Designing a minibinder for a Lentisphaerota zinc-finger protein

The target is a zinc-finger domain-containing protein from Lentisphaerota.

Target sequence: MMEHYTKEELDQYRNGGMSVLGKIRCSAHLKSCPECAKLLDELNADDQLLRDLRGSVEIYQQLAPKTNPGSTPKTA

Starting binder: SIRMLIRRIIRLIPLLLAADSEEEKRRIVREMKRLIDMIRMRHRRNGEISARFVREAISLTEQVIEQAENN

Computed backbone of the complex, before any changes:
Amino acid sequence: MMEHYTKEELDQYRNGGMSVLGKIRCSAHLKSCPECAKLLDELNADDQLLRDLRGSVEIYQQLAPKTNPGSTPKTA
Amino acid sequence: SIRMLIRRIIRLIPLLLAADSEEEKRRIVREMKRLIDMIRMRHRRNGEISARFVREAISLTEQVIEQAENN
């Protein structure tokens, strides 16, 4: 019977919430457990989606009118 | 799914940037707020995506909404 990591634990594995020994143990398990490897792949895809959102937000923040934008035609 | 809702938000941001009228800006902001509410509700019902992803996605979207509403 294989022990499985939760999605939250695999998220910690990816994002630095796990100890060095914990990461080594998790890494070894991932080599022998297709179910956990599949969950990790889903987390990687989710991280890419989050990066896409962050990039779009950053473009908006760079280009959009700020508190007092000059984009409105209200200049005298 | 939550992923589809996030993708819809990603598409709305450039439309908000390009919006020429206050009415269009308000419409897009309302849609973004609806999408956030739907993400929160679906996340409460299942753990399809991690809590960290949901928190970060909502926080990023709210930054855009707040900026748009204050301009």
């Amino acid at each position: 019977m294989m022990e499985h990591y939760t999605k939250e634990e695999l998220d910690q594995y990816r994002n630095g919430g796990m100890s060095v020994l914990g990461k080594i143990r998790c890494s070894a398990h991932l080599k022998s457990c297709p179910e956990c490897a599949k969950l990790l792949d889903e987390l990687n895809a989710d991280d890419q989606l989050l990066r896409d959102l962050r990039g779009s937000v950053e473009i908006y923040q760079q280009l959009a009118p700020k508190t007092n934008p000059g984009s409105t035609p209200k200049t005298a | 799914s939550i992923r589809m809702l996030i993708r819809r938000i990603i598409r709305l941001i450039p439309l908000l940037l390009a919006a020429d009228s206050e009415e269009e800006k308000r419409r897009i902001v309302r849609e973004m707020k609806r999408l956030i509410d739907m993400i929160r509700m679906r996340h409460r019902r299942n753990g399809e995506i991690s809590a960290r992803f949901v928190r970060e996605a909502i926080s990023l979207t709210e930054q855009v909404i707040e900026q748009a509403e204050n301009n």

Nothing here has been measured in a lab: every structure and every outcome is a computed prediction.

The first trial makes the change Q63R in the binder's third helix, and predicted binding stays about the same. Gln63 hydrogen-bonds to the target's Gln61, and arginine keeps that bond while also lying against the same residue. The closer contact brings no clear gain, so the starting binder remains the best design so far.

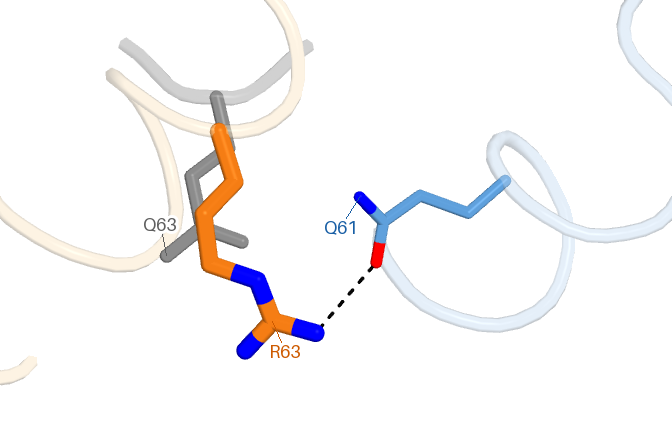
Q63R beside the target's Gln61, with the old side chain in gray, the new one in orange and target residues in blue. Here and below, any dashes link polar atoms that lie close in one sampled model; some don't hold up in repeat predictions, and the text doesn't count them.

L17M, in the first helix, also scores level with the start. Leu17 rests against the target's Tyr60, Leu63 and Ala64, while methionine trades Leu63 for Ile59. One hydrophobic contact seems as useful as the other, and leucine stays.

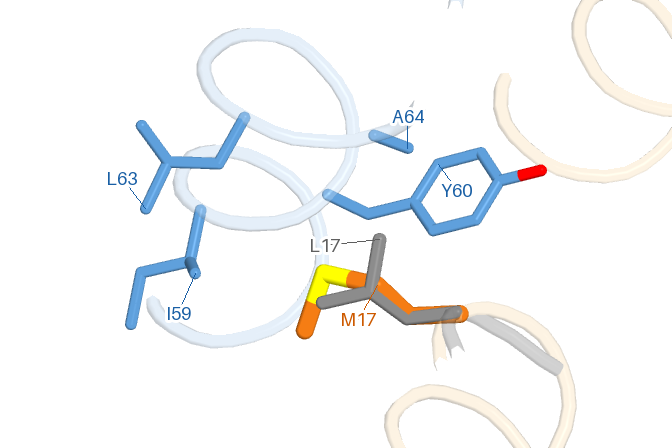
L17M with the target's Ile59, Tyr60, Leu63 and Ala64.

Next come E56K and L60F together, with a neutral predicted effect. In the third helix, Lys56 still touches the target's Leu50 but gives up the glutamate's salt bridge to Arg54. Phe60 keeps the leucine's contacts with the target's Leu53 and Arg54, and reaches Leu50 instead of Val57. The changes could be individually harmless or could cancel out, and neither is kept.

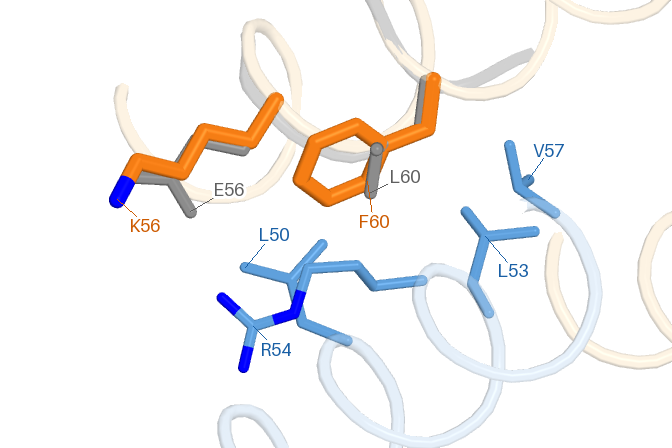
L60F and E56K with the target's Leu50, Leu53, Arg54 and Val57.

With I13Y and A57W, the design is expected to be a far weaker binder. Ile13 in the first helix had nestled against the target's Ser56 and Tyr60, and Ala57 in the third had just grazed its Leu50 and Leu53. The new complex cannot be placed reliably, so its contacts are unknown. Two large rings may crowd the interface, though neither can be blamed individually. Both are dropped.

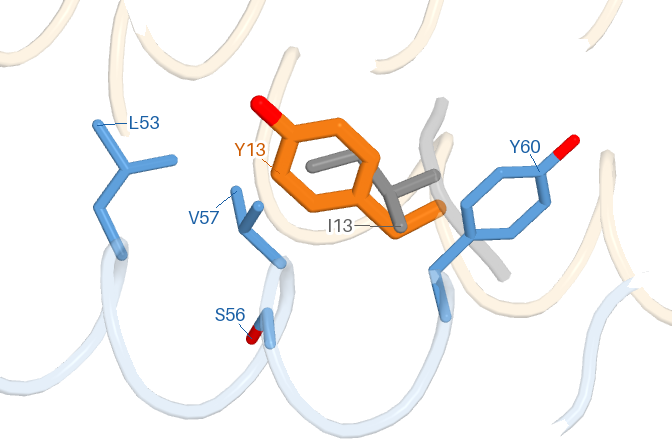
I13Y with the target's Leu53, Ser56, Val57 and Tyr60.

S50T, in the loop before the third helix, is predicted to boost binding. Serine makes a hydrogen bond to the target's Asp11, whereas threonine fits against Lys7, Glu8 and Asp11 without that bond. Its extra methyl group probably helps fill the space between them. This becomes the best design so far.

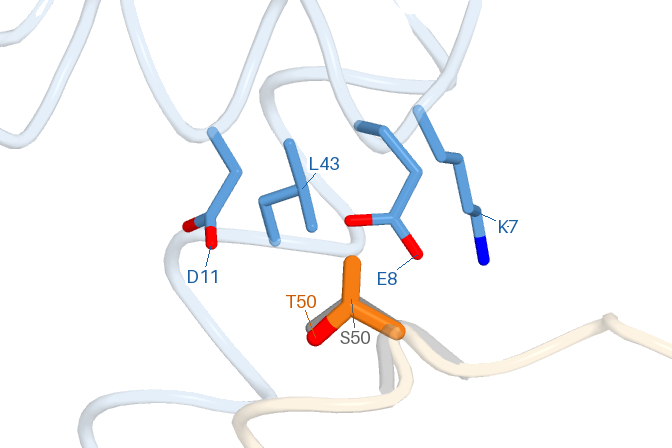
S50T with the target's Lys7, Glu8, Asp11 and Leu43.

Adding R3I and T61I makes predicted binding stronger again. Arg3, in the first helix, had a salt bridge to the target's Asp46 but also sat near the like-charged Lys7. Isoleucine loses both interactions and keeps the contact with Leu49. In the third helix, Ile61 settles against the target's Leu53, which threonine hardly reached, and the binder's Ile10 gains a contact with the target's Leu49. Less repulsion and better hydrophobic packing could both contribute, and the two changes are carried forward together.

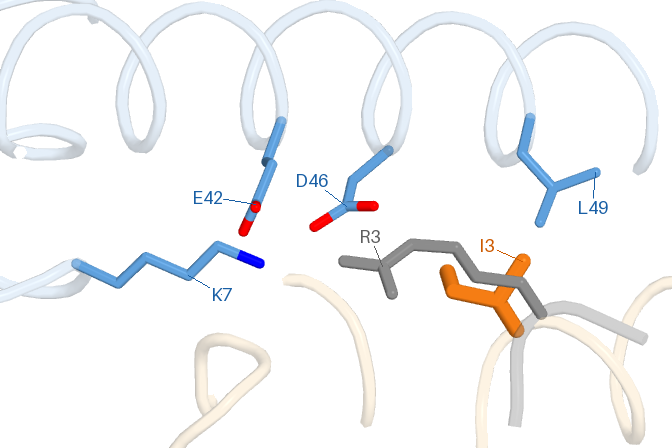
R3I with the target's Lys7, Glu42, Asp46 and Leu49.

I10M makes no real difference to predicted binding. Either side chain reaches from the first helix to the target's Leu49, Asp52 and Leu53, although the binder's Asn71 loses touch with the target's Pro65 in this variant. Methionine appears to do the same job, and isoleucine stays.

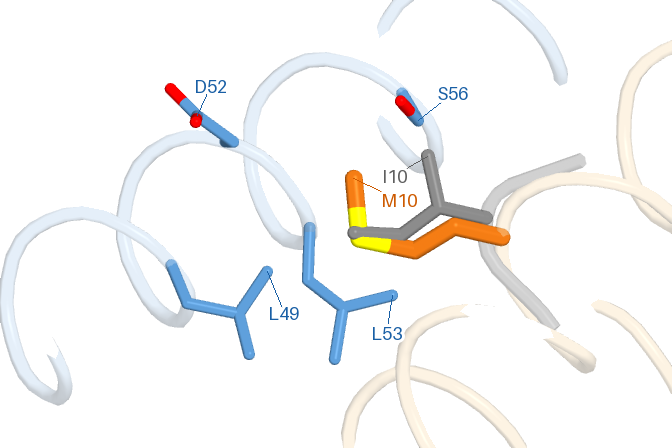
I10M with the target's Leu49, Asp52, Leu53 and Ser56.

The loop change I49G scores about even with the best design so far. Ile49 leans on the target's Asp46, while glycine only brushes Lys7. The binder's Glu48 also loses a backbone hydrogen bond to that lysine, and its Arg7 and Ile10 lose contact with the target's Leu49. The contacts do not explain why these losses cost so little. Glycine is not adopted.

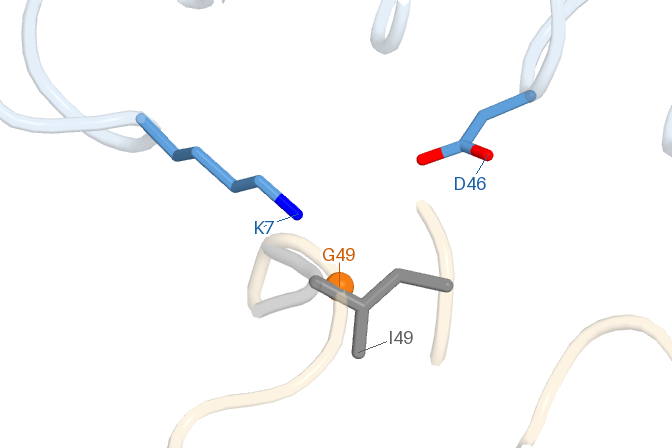
I49G with the target's Lys7 and Asp46.

For L16F, in the first helix, the predicted effect is negative. Both side chains touch the target's Tyr60, but with phenylalanine the binder's Leu60 and Asn71 lose their respective contacts with the target's Val57 and Pro65. The larger ring may nudge the binder out of position, and it is discarded.

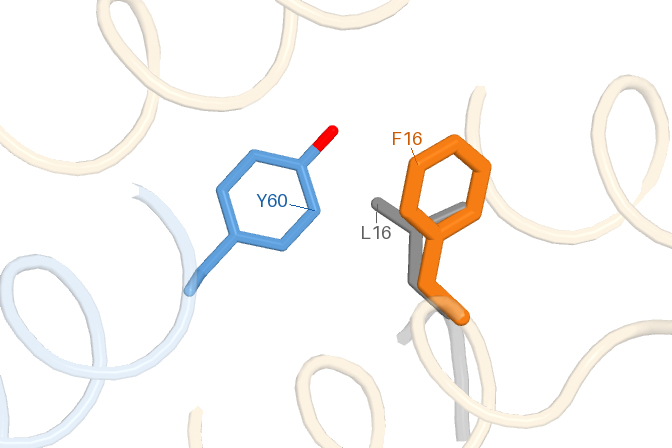
L16F beside the target's Tyr60.

Combining I3K and T50R is predicted to diminish binding sharply. Lys3 keeps the contact with the target's Leu49, and both new residues form salt bridges to its Asp46. However, Arg50 leaves the threonine's place against the target's Lys7, Glu8 and Asp11. The binder's Glu48 and Ala51 lose their backbone hydrogen bonds to Lys7 and Glu8, and its Ile49 comes away from Asp46. Disruption around the loop probably outweighs the new salt bridges, though the damage cannot be assigned to one change. Neither is kept.

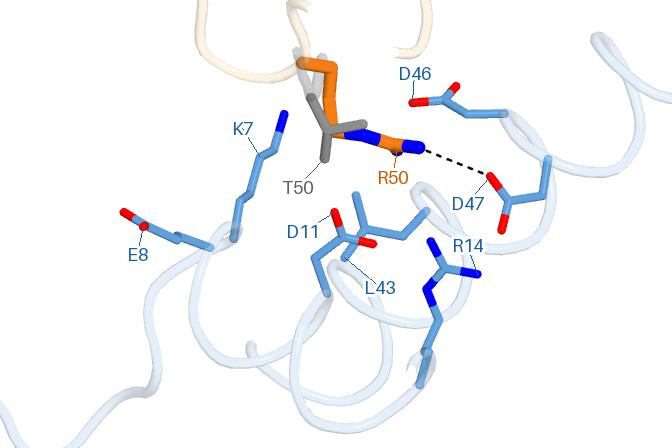
T50R with the target's Lys7, Glu8, Asp11, Arg14, Leu43, Asp46 and Asp47.

I49V scores above the best design so far and replaces it. Valine makes only glancing contact with the target's Asp46, less than isoleucine did, and the binder's Glu56 loses its salt bridge to the target's Arg54. These contacts do not account for the gain. Since glycine brought no benefit, smaller size alone is unlikely to be the reason.

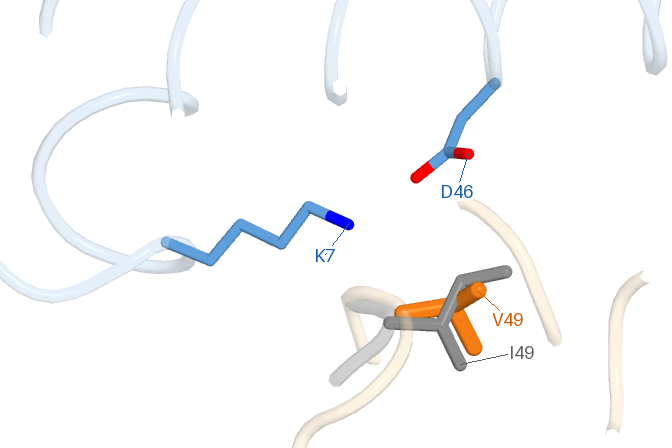
I49V with the target's Lys7 and Asp46.

L60V leaves predicted binding essentially unchanged. Valine keeps the leucine's contacts with the target's Leu53 and Arg54 and adds Val57. The binder's Glu56 regains its salt bridge, while its Arg52 comes near the target's like-charged Arg14. These shifts may offset each other, and leucine stays.

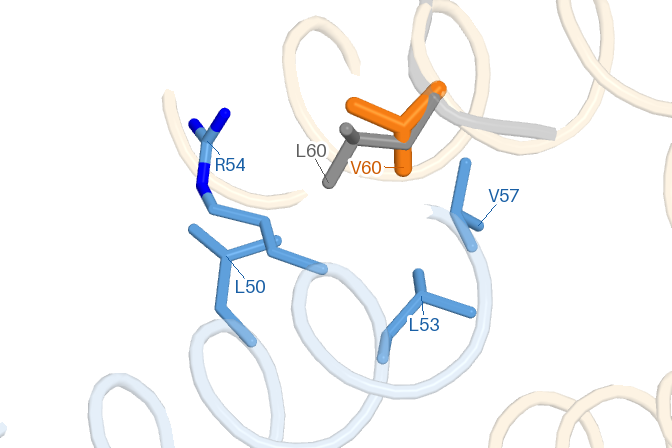
L60V with the target's Leu50, Leu53, Arg54 and Val57.

At the same position, L60Q has a neutral predicted effect too. Glutamine touches the target's Leu53 but not its Arg54, and the binder's Arg52 again approaches the target's Arg14. Position 60 seems to accept a polar side chain as well as a hydrophobic one, but the change is not kept.

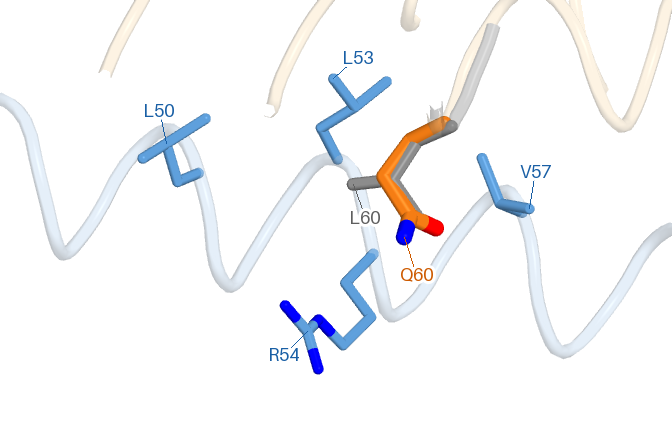
L60Q with the target's Leu50, Leu53, Arg54 and Val57.

With R7L, in the first helix, the design is expected to bind about as well as before. Leucine lies against the target's Leu49 just as arginine does, suggesting that the charge matters little to this contact. The binder's Arg52 is once more near the target's Arg14. Arg7 is retained.

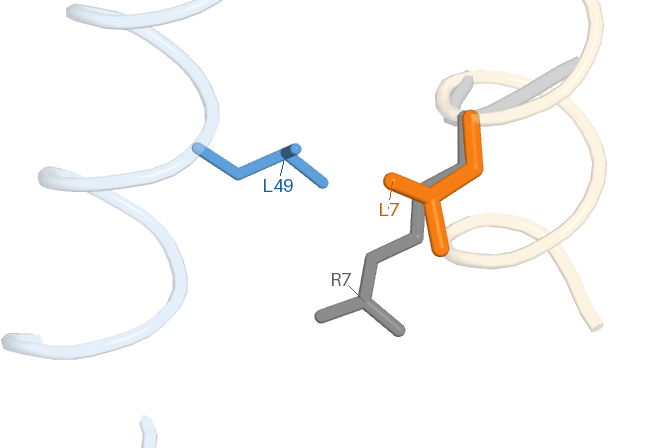
R7L beside the target's Leu49.

I13V also scores on a par with the best design so far. Valine is one carbon smaller than isoleucine yet still reaches the target's Ser56 and Tyr60, which probably explains the tie. Isoleucine stays.

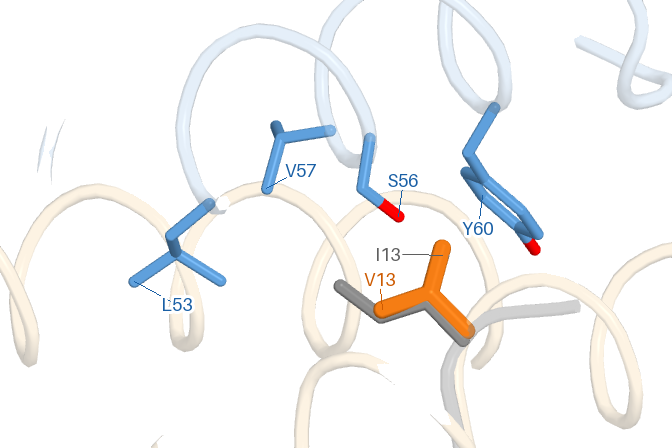
I13V with the target's Leu53, Ser56, Val57 and Tyr60.

Predicted binding holds steady with L16A. Alanine scarcely reaches the target's Tyr60, which leucine contacts directly, and the binder's Arg52 sits near the target's Arg14. Taken with the phenylalanine result, this suggests that position 16 tolerates lost bulk better than added bulk. The design keeps its leucine.

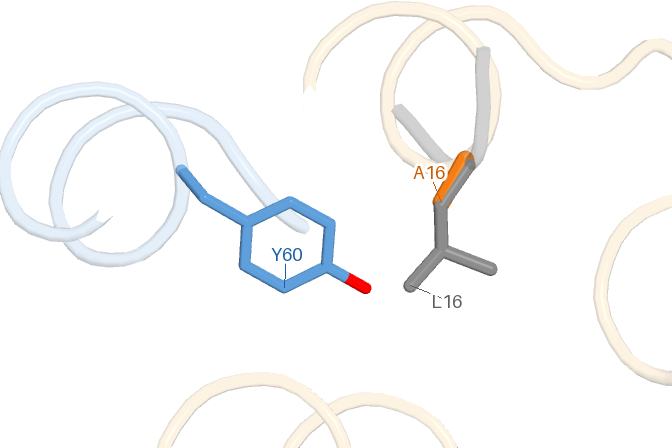
L16A beside the target's Tyr60.

R7T and E56M together have no appreciable predicted effect. Thr7 has only a faint contact with the target's Leu49 compared with arginine, while Met56 touches the target's Leu50 as glutamate did. The binder's Arg52 again neighbors the target's Arg14. Neither original side chain appears essential, and neither change is adopted.

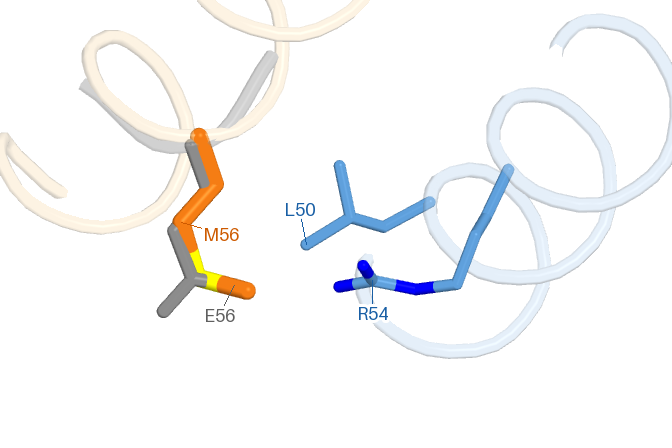
E56M with the target's Leu50 and Arg54.

The best design overall carries R3I, I49V, S50T and T61I. It is expected to be a far stronger binder than the start, and its interface is predicted with confidence.

Final binder: SIIMLIRRIIRLIPLLLAADSEEEKRRIVREMKRLIDMIRMRHRRNGEVTARFVREAISLIEQVIEQAENN

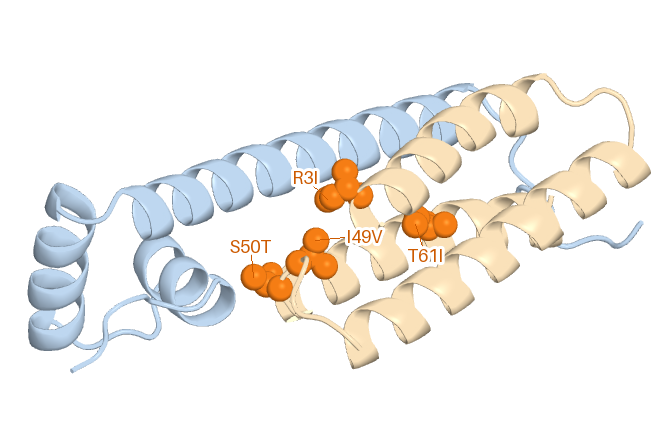
The final complex, with the target in pale blue, the binder in pale orange and the side chains that differ from the start as orange spheres.

The predictions favor a binder that covers the target's hydrophobic helical face with medium-sized aliphatic side chains. The binder's Ile3, Ile6 and Ile10 gather around the target's Leu49, its Ile10, Leu60 and Ile61 meet Leu53, and its Phe53 lies against Asp46 and Leu50. Further along, the binder's Ile13, Leu16, Leu17 and Val64 surround the target's Tyr60. Ile3 and Ile61 are supported only as a pair, and Ile6, Phe53 and Val64 were never varied.

Around the loop, the predictions favor valine at binder position 49 and threonine at 50. This arrangement preserves the backbone hydrogen bonds from the binder's Glu48 and Ala51 to the target's Lys7 and Glu8, while the binder's untested Arg52 supplies a positive charge for the target's Asp11 and Asp47. Binder positions 7, 56, 60 and 63 look more forgiving. The changes to avoid, by these predictions, are phenylalanine at 16, large aromatics at 13 and 57 together, and positive charges at 3 and 50 together, even though that last pair adds salt bridges.